Antibody variants against a bacterial S4 domain protein

The target is a bacterial protein containing an S4 domain, a small RNA-binding fold. The site is a patch of strands and loops, edged by helices, that mixes exposed backbone with nonpolar, polar and charged side chains.

Target sequence: MMDIPIRDEVIRLGQFLKLANLIDSGSEAKAVIADGSVQVNGEVETRRGRQLRVDDVVTVGGQSARVIAE

Starting antibody Fv: VH: QVQLVESGGGVVRPGRSLRLSCAASGFTLSKYDMNWVRQAPGKGLEWVAYILTSPSVVYYRDSVKGRFTISRDDSKNTLYLQMNSLRTEDTAVYYCARGLQLYSKGKPLNSGMDVWGLGTTVTVSS VL: DIVMTQSPLSLSVTPGEPASISCRSSQSLLALNGFNFLDWYLQKPGHSPQLLIYLASNRASGVPDRFSGSGSGTEYTLKISRVEAEDVGVYYCMQSYLIKRTFGQGTKLEIK

Modelled complex:
Amino acid sequence: MMDIPIRDEVIRLGQFLKLANLIDSGSEAKAVIADGSVQVNGEVETRRGRQLRVDDVVTVGGQSARVIAE
Amino acid sequence: QVQLVESGGGVVRPGRSLRLSCAASGFTLSKYDMNWVRQAPGKGLEWVAYILTSPSVVYYRDSVKGRFTISRDDSKNTLYLQMNSLRTEDTAVYYCARGLQLYSKGKPLNSGMDVWGLGTTVTVSS
Amino acid sequence: DIVMTQSPLSLSVTPGEPASISCRSSQSLLALNGFNFLDWYLQKPGHSPQLLIYLASNRASGVPDRFSGSGSGTEYTLKISRVEAEDVGVYYCMQSYLIKRTFGQGTKLEIK
Repeated sequence: MMDIPIRDEVIRLGQFLKLANLIDSGSEAKAVIADGSVQVNGEVETRRGRQLRVDDVVTVGGQSARVIAE
Repeated sequence: QVQLVESGGGVVRPGRSLRLSCAASGFTLSKYDMNWVRQAPGKGLEWVAYILTSPSVVYYRDSVKGRFTISRDDSKNTLYLQMNSLRTEDTAVYYCARGLQLYSKGKPLNSGMDVWGLGTTVTVSS
Repeated sequence: DIVMTQSPLSLSVTPGEPASISCRSSQSLLALNGFNFLDWYLQKPGHSPQLLIYLASNRASGVPDRFSGSGSGTEYTLKISRVEAEDVGVYYCMQSYLIKRTFGQGTKLEIK
């Protein structure tokens, strides 16, 4: 599992997918999230604006990334 | 040689607790995702719990959430399943299983379970 | 949760003949990266499960090449080209597309 640091207290799911390289470009994020391809903490998440905090885990295609503090 | 050995099973009454242990040898347990899978007598396999490489990230099947706790002790190379408020439907053989570790584009890719323990039997009966 | 449905549930095969087991999922197991998150396991009588096939079509270490997996999306097949006596047991498919894994109900393979 990859640990991905964020600078702020929160990050939106769409931005995090790009930051963690779980998608190829940020323009994919809306479609990928909406079609149910993304899990947050083991549950399917369809909201691109879902706020993530330290210790949240995002999974796409068997690859997981955890939010950590910088 | 890679091996997983479970212990701590037994016969208990409903509402009691048991703690299962899974001793790993031949590999560093903390580097792998780990699972508990159970099998009721005469029935199929049922996934119970999952712990990622970090001890703070755990997942459970809904029927055991709030009652079971998966954990590990890296210094003892051992995985645990604390089972509280046991019910008759928790009667099963319990297996620990090591997550298959693959890589895609330089990142870990989680798939199935490549090493399974011998199993330990839990019987919950009045 | 993803429901996994196997067919047949029981299979009786003459030694040396082929066998085929199907697995259907209630939603696609094909991820954006092109992998199908479907495994096959064998549980021989009196033994722990063992991994046969991972990511739909890859044989696990030590698994004979008479075992093969195929399929994509919601439909998957395990084939045994020539059944041997040691192949008896219960075969399970499992999805790992979601963190919360689910197994099929199992297919018991017996020798005639």

Every structure here is computed, and each gain, loss or tie is an estimate rather than a measurement. H: and L: mark the antibody's heavy and light chains, each numbered sequentially, and residues without a prefix belong to the target. Each mutant is compared with the parent, the best design so far.

The first mutant combines L:F37P and L:I99V, and its predicted affinity is far lower. In the parent, L:F37 lies against G61 and G62, while L:I99 covers G42 and hydrogen bonds to Q39 through its backbone. Glycines leave the target's backbone open to a flat ring, so losing phenylalanine may be costly. However, the mutant cannot be placed reliably, and neither mutation can be blamed alone.

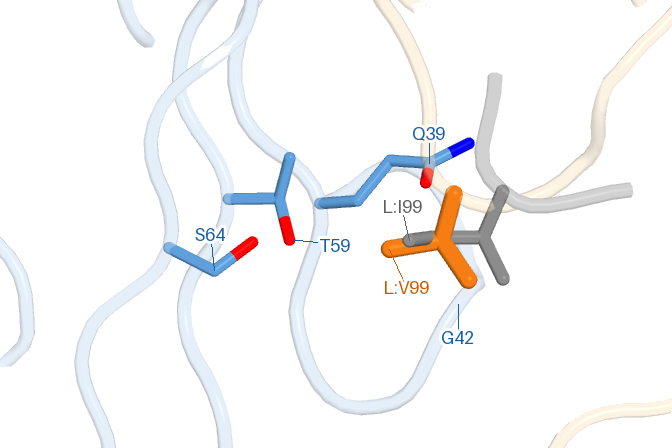
L:I99V near Q39 and G42, with the old side chain gray, the new one orange and target residues blue. Only one of the repeated predictions is pictured each time, with dashes for its possible hydrogen bonds; the discussion ignores those that don't recur across predictions.

H:K107Y together with L:L98S ranks far lower. H:K107 normally rests on M2 and hydrogen bonds to Q63 and the backbone of N21, and L:L98 leans on Q39. No dependable complex emerges. The rigid ring, the shorter serine or both could be responsible.

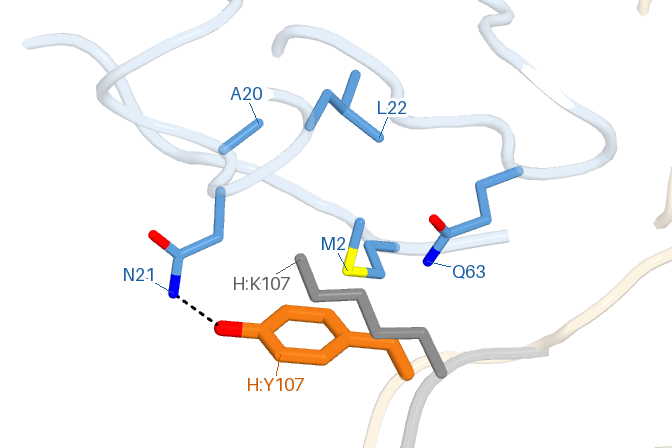
H:K107Y beside M2, N21 and Q63.

L:I99W is predicted to be very harmful. The isoleucine sits against G42 with its backbone bonded to Q39, which probably leaves little room for tryptophan. The mutant's placement is too uncertain to confirm this.

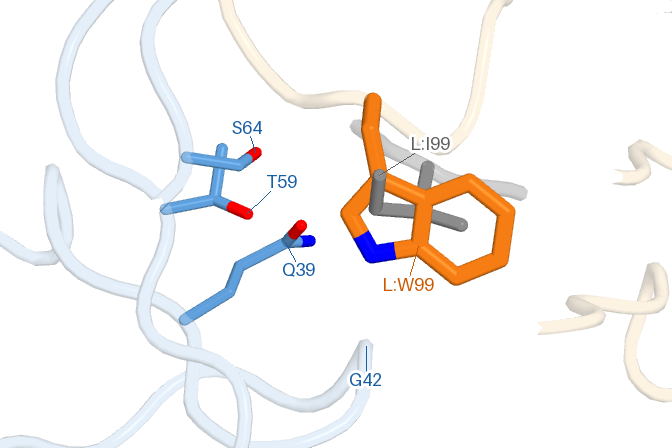
L:I99W with Q39, G42 and T59.

With H:Y59F, predicted affinity is lower. The ring still meets N41 and G42 and adds target V57, while H:K107 loses its bond to N21. Why removing the hydroxyl hurts is unclear from these contacts.

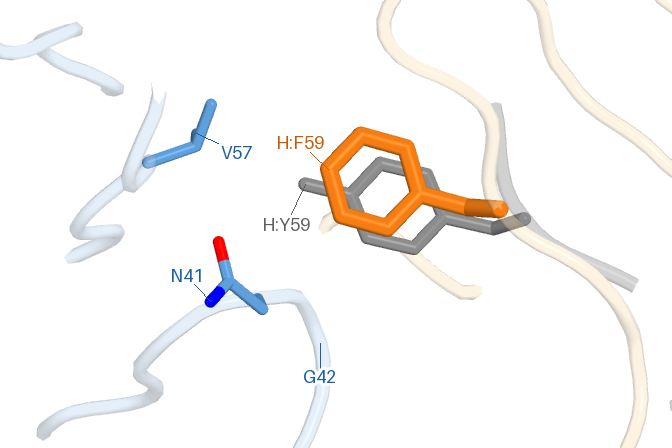
H:Y59F near target N41, G42 and V57.

The L:A31K mutant is expected to be a much weaker binder. Alanine only grazes G61, and the lysine version finds no convincing fit. A residue with little contact may still need to be small.

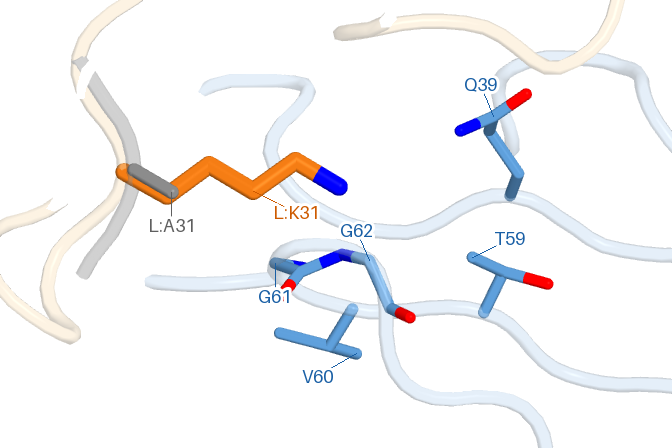
L:A31K overlaid on the parent's pose, near T59, G61 and G62.

H:S54G ranks lower. Serine hydrogen bonds to R66, whereas glycine has no hydroxyl and makes loops more flexible. Either difference might matter, but there is no trustworthy mutant structure to inspect.

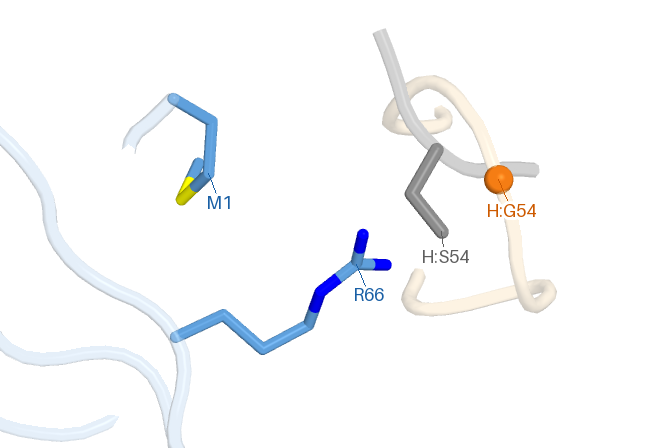
H:S54G beside M1 and R66.

Predicted affinity is lower for L:L98F. Leucine packs against Q39, and a broader, stiffer ring may fit that spot poorly, although its contacts cannot be assigned with confidence.

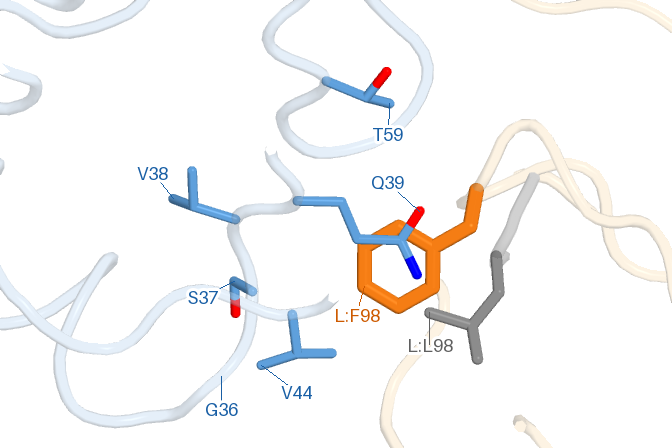
L:L98F among S37, Q39 and V44.

L:Y97K is predicted to be helpful, and this mutant becomes the parent. The position keeps its backbone hydrogen bond to Q39, so the contact changes lie elsewhere. H:P55 meets S64, the backbones of H:S56 and H:P108 bond to R66 and Q63 respectively, and H:L52 leaves M1. This suggests that a light-chain mutation can alter how the heavy chain settles.

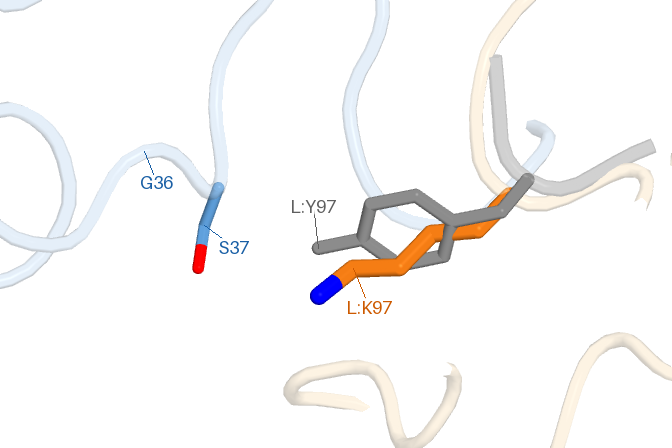
L:Y97K next to G36 and S37.

H:L52F ranks about level with the parent and is not kept. Leucine just brushes S64, while phenylalanine presses against both S64 and M1. Meanwhile, H:P55 withdraws from S64 and R66, and H:S56 loses its backbone bond to R66. The gains and losses appear to cancel.

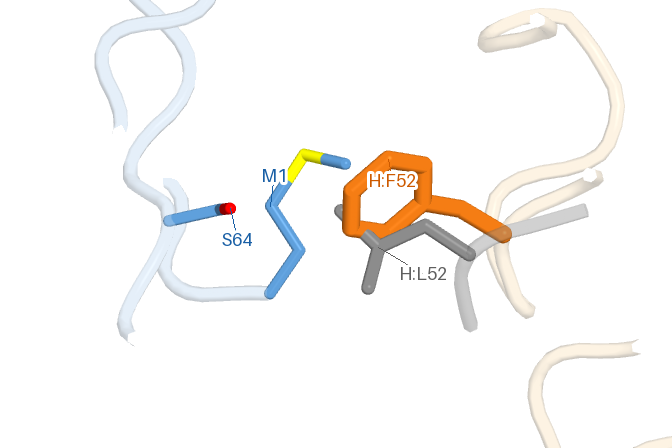
H:L52F with M1 and S64.

L:L98H is expected to give a weaker binder. Histidine retains the packing on Q39, but contacts shift around it: L:K97 gains a bond to S37, while H:P55 loses S64 and H:S56 its backbone bond to R66. Taken with L:L98F, this suggests that leucine suits the position better than a ring.

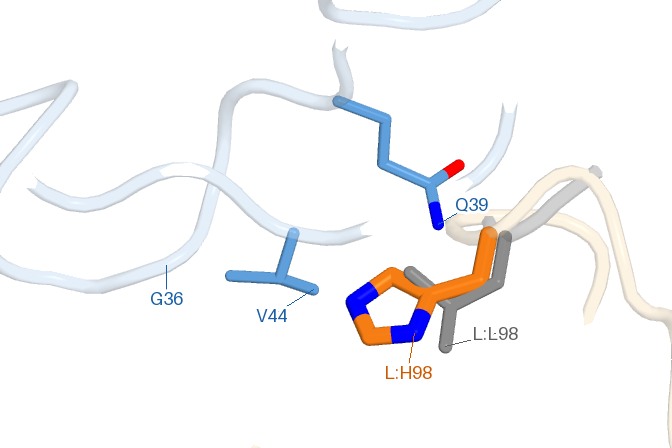
L:L98H near G36, Q39 and V44.

Pairing H:P55S with H:P108T is predicted to be very harmful. H:P55 nestles against target V57, S64, A65 and R66, whereas serine holds no lasting contact. Threonine only skims G62 and Q63, without the backbone bond that H:P108 makes to Q63. Prolines restrict backbone motion and may hold these loops in shape, though their separate contributions are unknown.

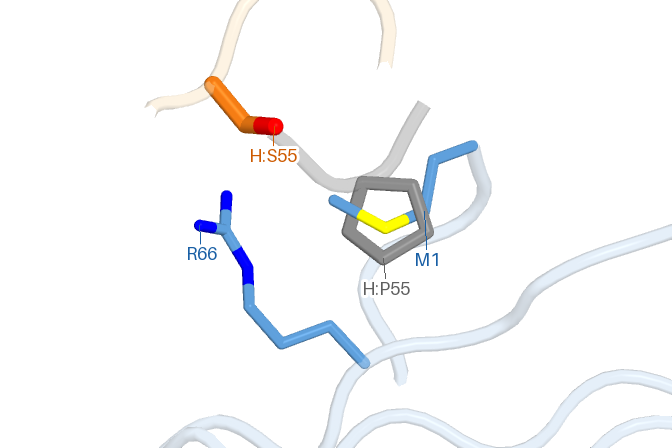
H:P55S near M1 and R66, with the parent overlaid on the mutant's pose.

With H:Y59V, predicted affinity is higher, and the mutation is carried forward. Valine keeps G42 and gives up N41, which H:V57 now covers. H:L52 returns to M1 and L:K97 bonds to S37, although H:P55 and H:S56 lose contacts. Since valine outranks tyrosine, and phenylalanine did not, a compact side chain may sit more comfortably against this target loop.

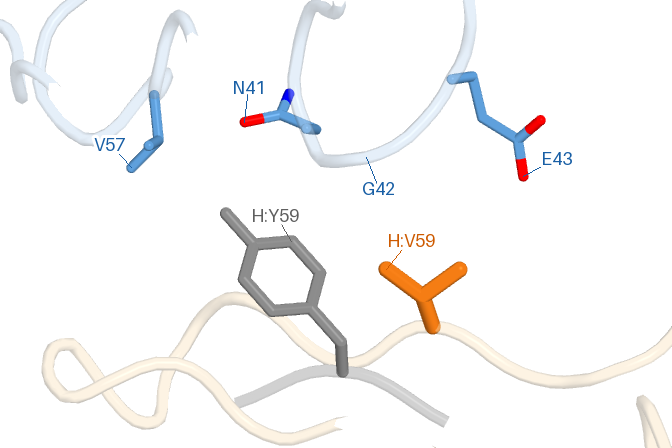
H:Y59V beside N41, G42 and E43.

The mutant carrying L:L32Y and L:L98H ranks lower. Tyrosine keeps leucine's contact with I23, reaches E28 and V32, and hydrogen bonds to E28. Histidine preserves the packing on Q39 and V44. These contacts do not explain the drop. L:L98H was unfavorable alone and may be so again, leaving the effect of L:L32Y unknown.

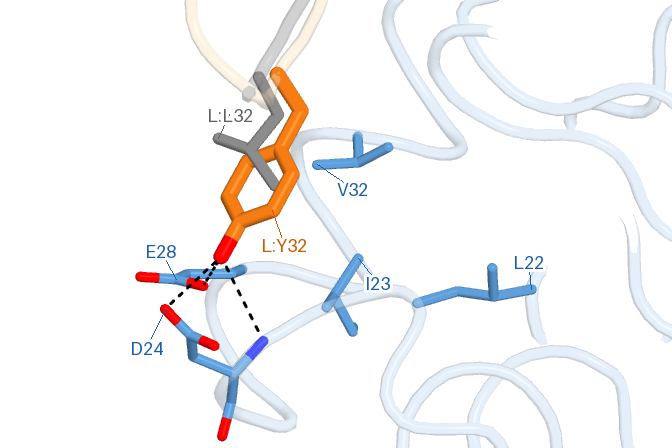
L:L32Y with I23, E28 and V32.

H:K107W plus L:K100H is expected to make a far weaker binder. In the parent, H:K107 touches M2 and bonds through its backbone to Q63, and L:K100 forms a salt bridge with E43. The mutant has no reliable binding geometry. Mostly neutral histidine would probably forfeit the salt bridge, and tryptophan may crowd its neighbors, but the two effects cannot be separated.

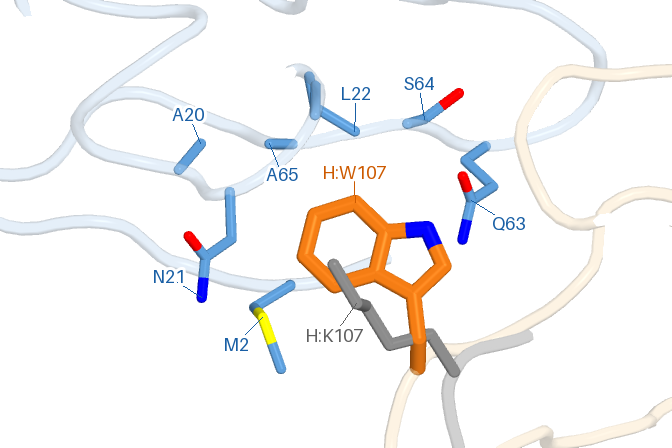
H:K107W near M2, N21 and Q63.

Combining H:L52F and H:S54D gives higher predicted affinity, and both are kept. Both old side chains touch M1. Phenylalanine now spans M1 and target V57, while aspartate forms a salt bridge with R66. Elsewhere, L:K97 regains its backbone bond to Q39 and releases S37, and H:K107 and H:P108 lose their bonds to Q63. The charge pair is a plausible source of the gain, since H:L52F alone was neutral. That was in a different parent, however, so both mutations may contribute.

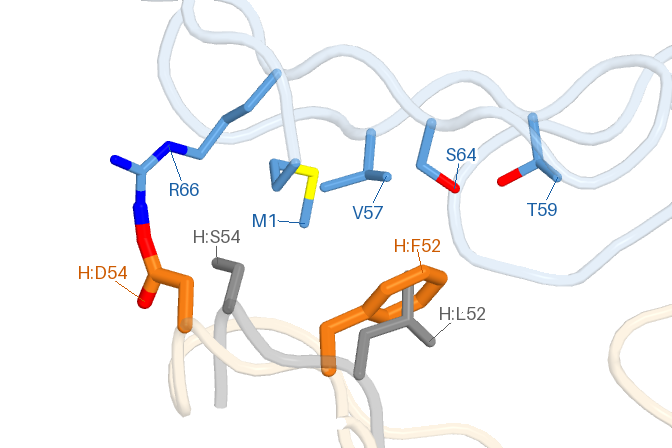
H:L52F and H:S54D beside target M1, V57 and R66.

The best design overall carries L:Y97K, H:Y59V, H:L52F and H:S54D. It ranks far higher than the start, and its interface is predicted with confidence.

Final sequence: VH: QVQLVESGGGVVRPGRSLRLSCAASGFTLSKYDMNWVRQAPGKGLEWVAYIFTDPSVVVYRDSVKGRFTISRDDSKNTLYLQMNSLRTEDTAVYYCARGLQLYSKGKPLNSGMDVWGLGTTVTVSS VL: DIVMTQSPLSLSVTPGEPASISCRSSQSLLALNGFNFLDWYLQKPGHSPQLLIYLASNRASGVPDRFSGSGSGTEYTLKISRVEAEDVGVYYCMQSKLIKRTFGQGTKLEIK

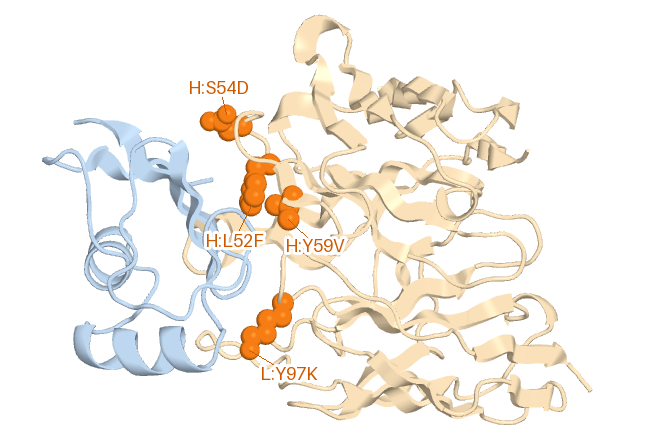
The final complex, with the target pale blue, the antibody pale orange and side chains that differ from the start as orange spheres.

Against this target, the predictions favor complementary charges combined with a close fit to exposed backbone. Acidic H:D54 faces R66, while L:K100 and the framework residue H:K65 face E43. The loop from G61 to Q63 takes packing from aromatic L:F37 and aliphatic H:L109, with hydrogen bonds from L:N33 and H:N110. The stretch from Q39 to V44 suits modest aliphatic side chains at H:V57, H:V59, L:L98 and L:I99, and lysine is preferred to tyrosine at L:97. At the target's N terminus, H:F52 covers M1 and the long side chain of H:K107 covers M2.

The predictions disfavor rings at H:59, L:98 and L:99, lysine at L:31 and glycine at H:54. They also argue for keeping L:F37, L:K100, H:K107 and the prolines H:P55 and H:P108, although that evidence comes only from double mutants.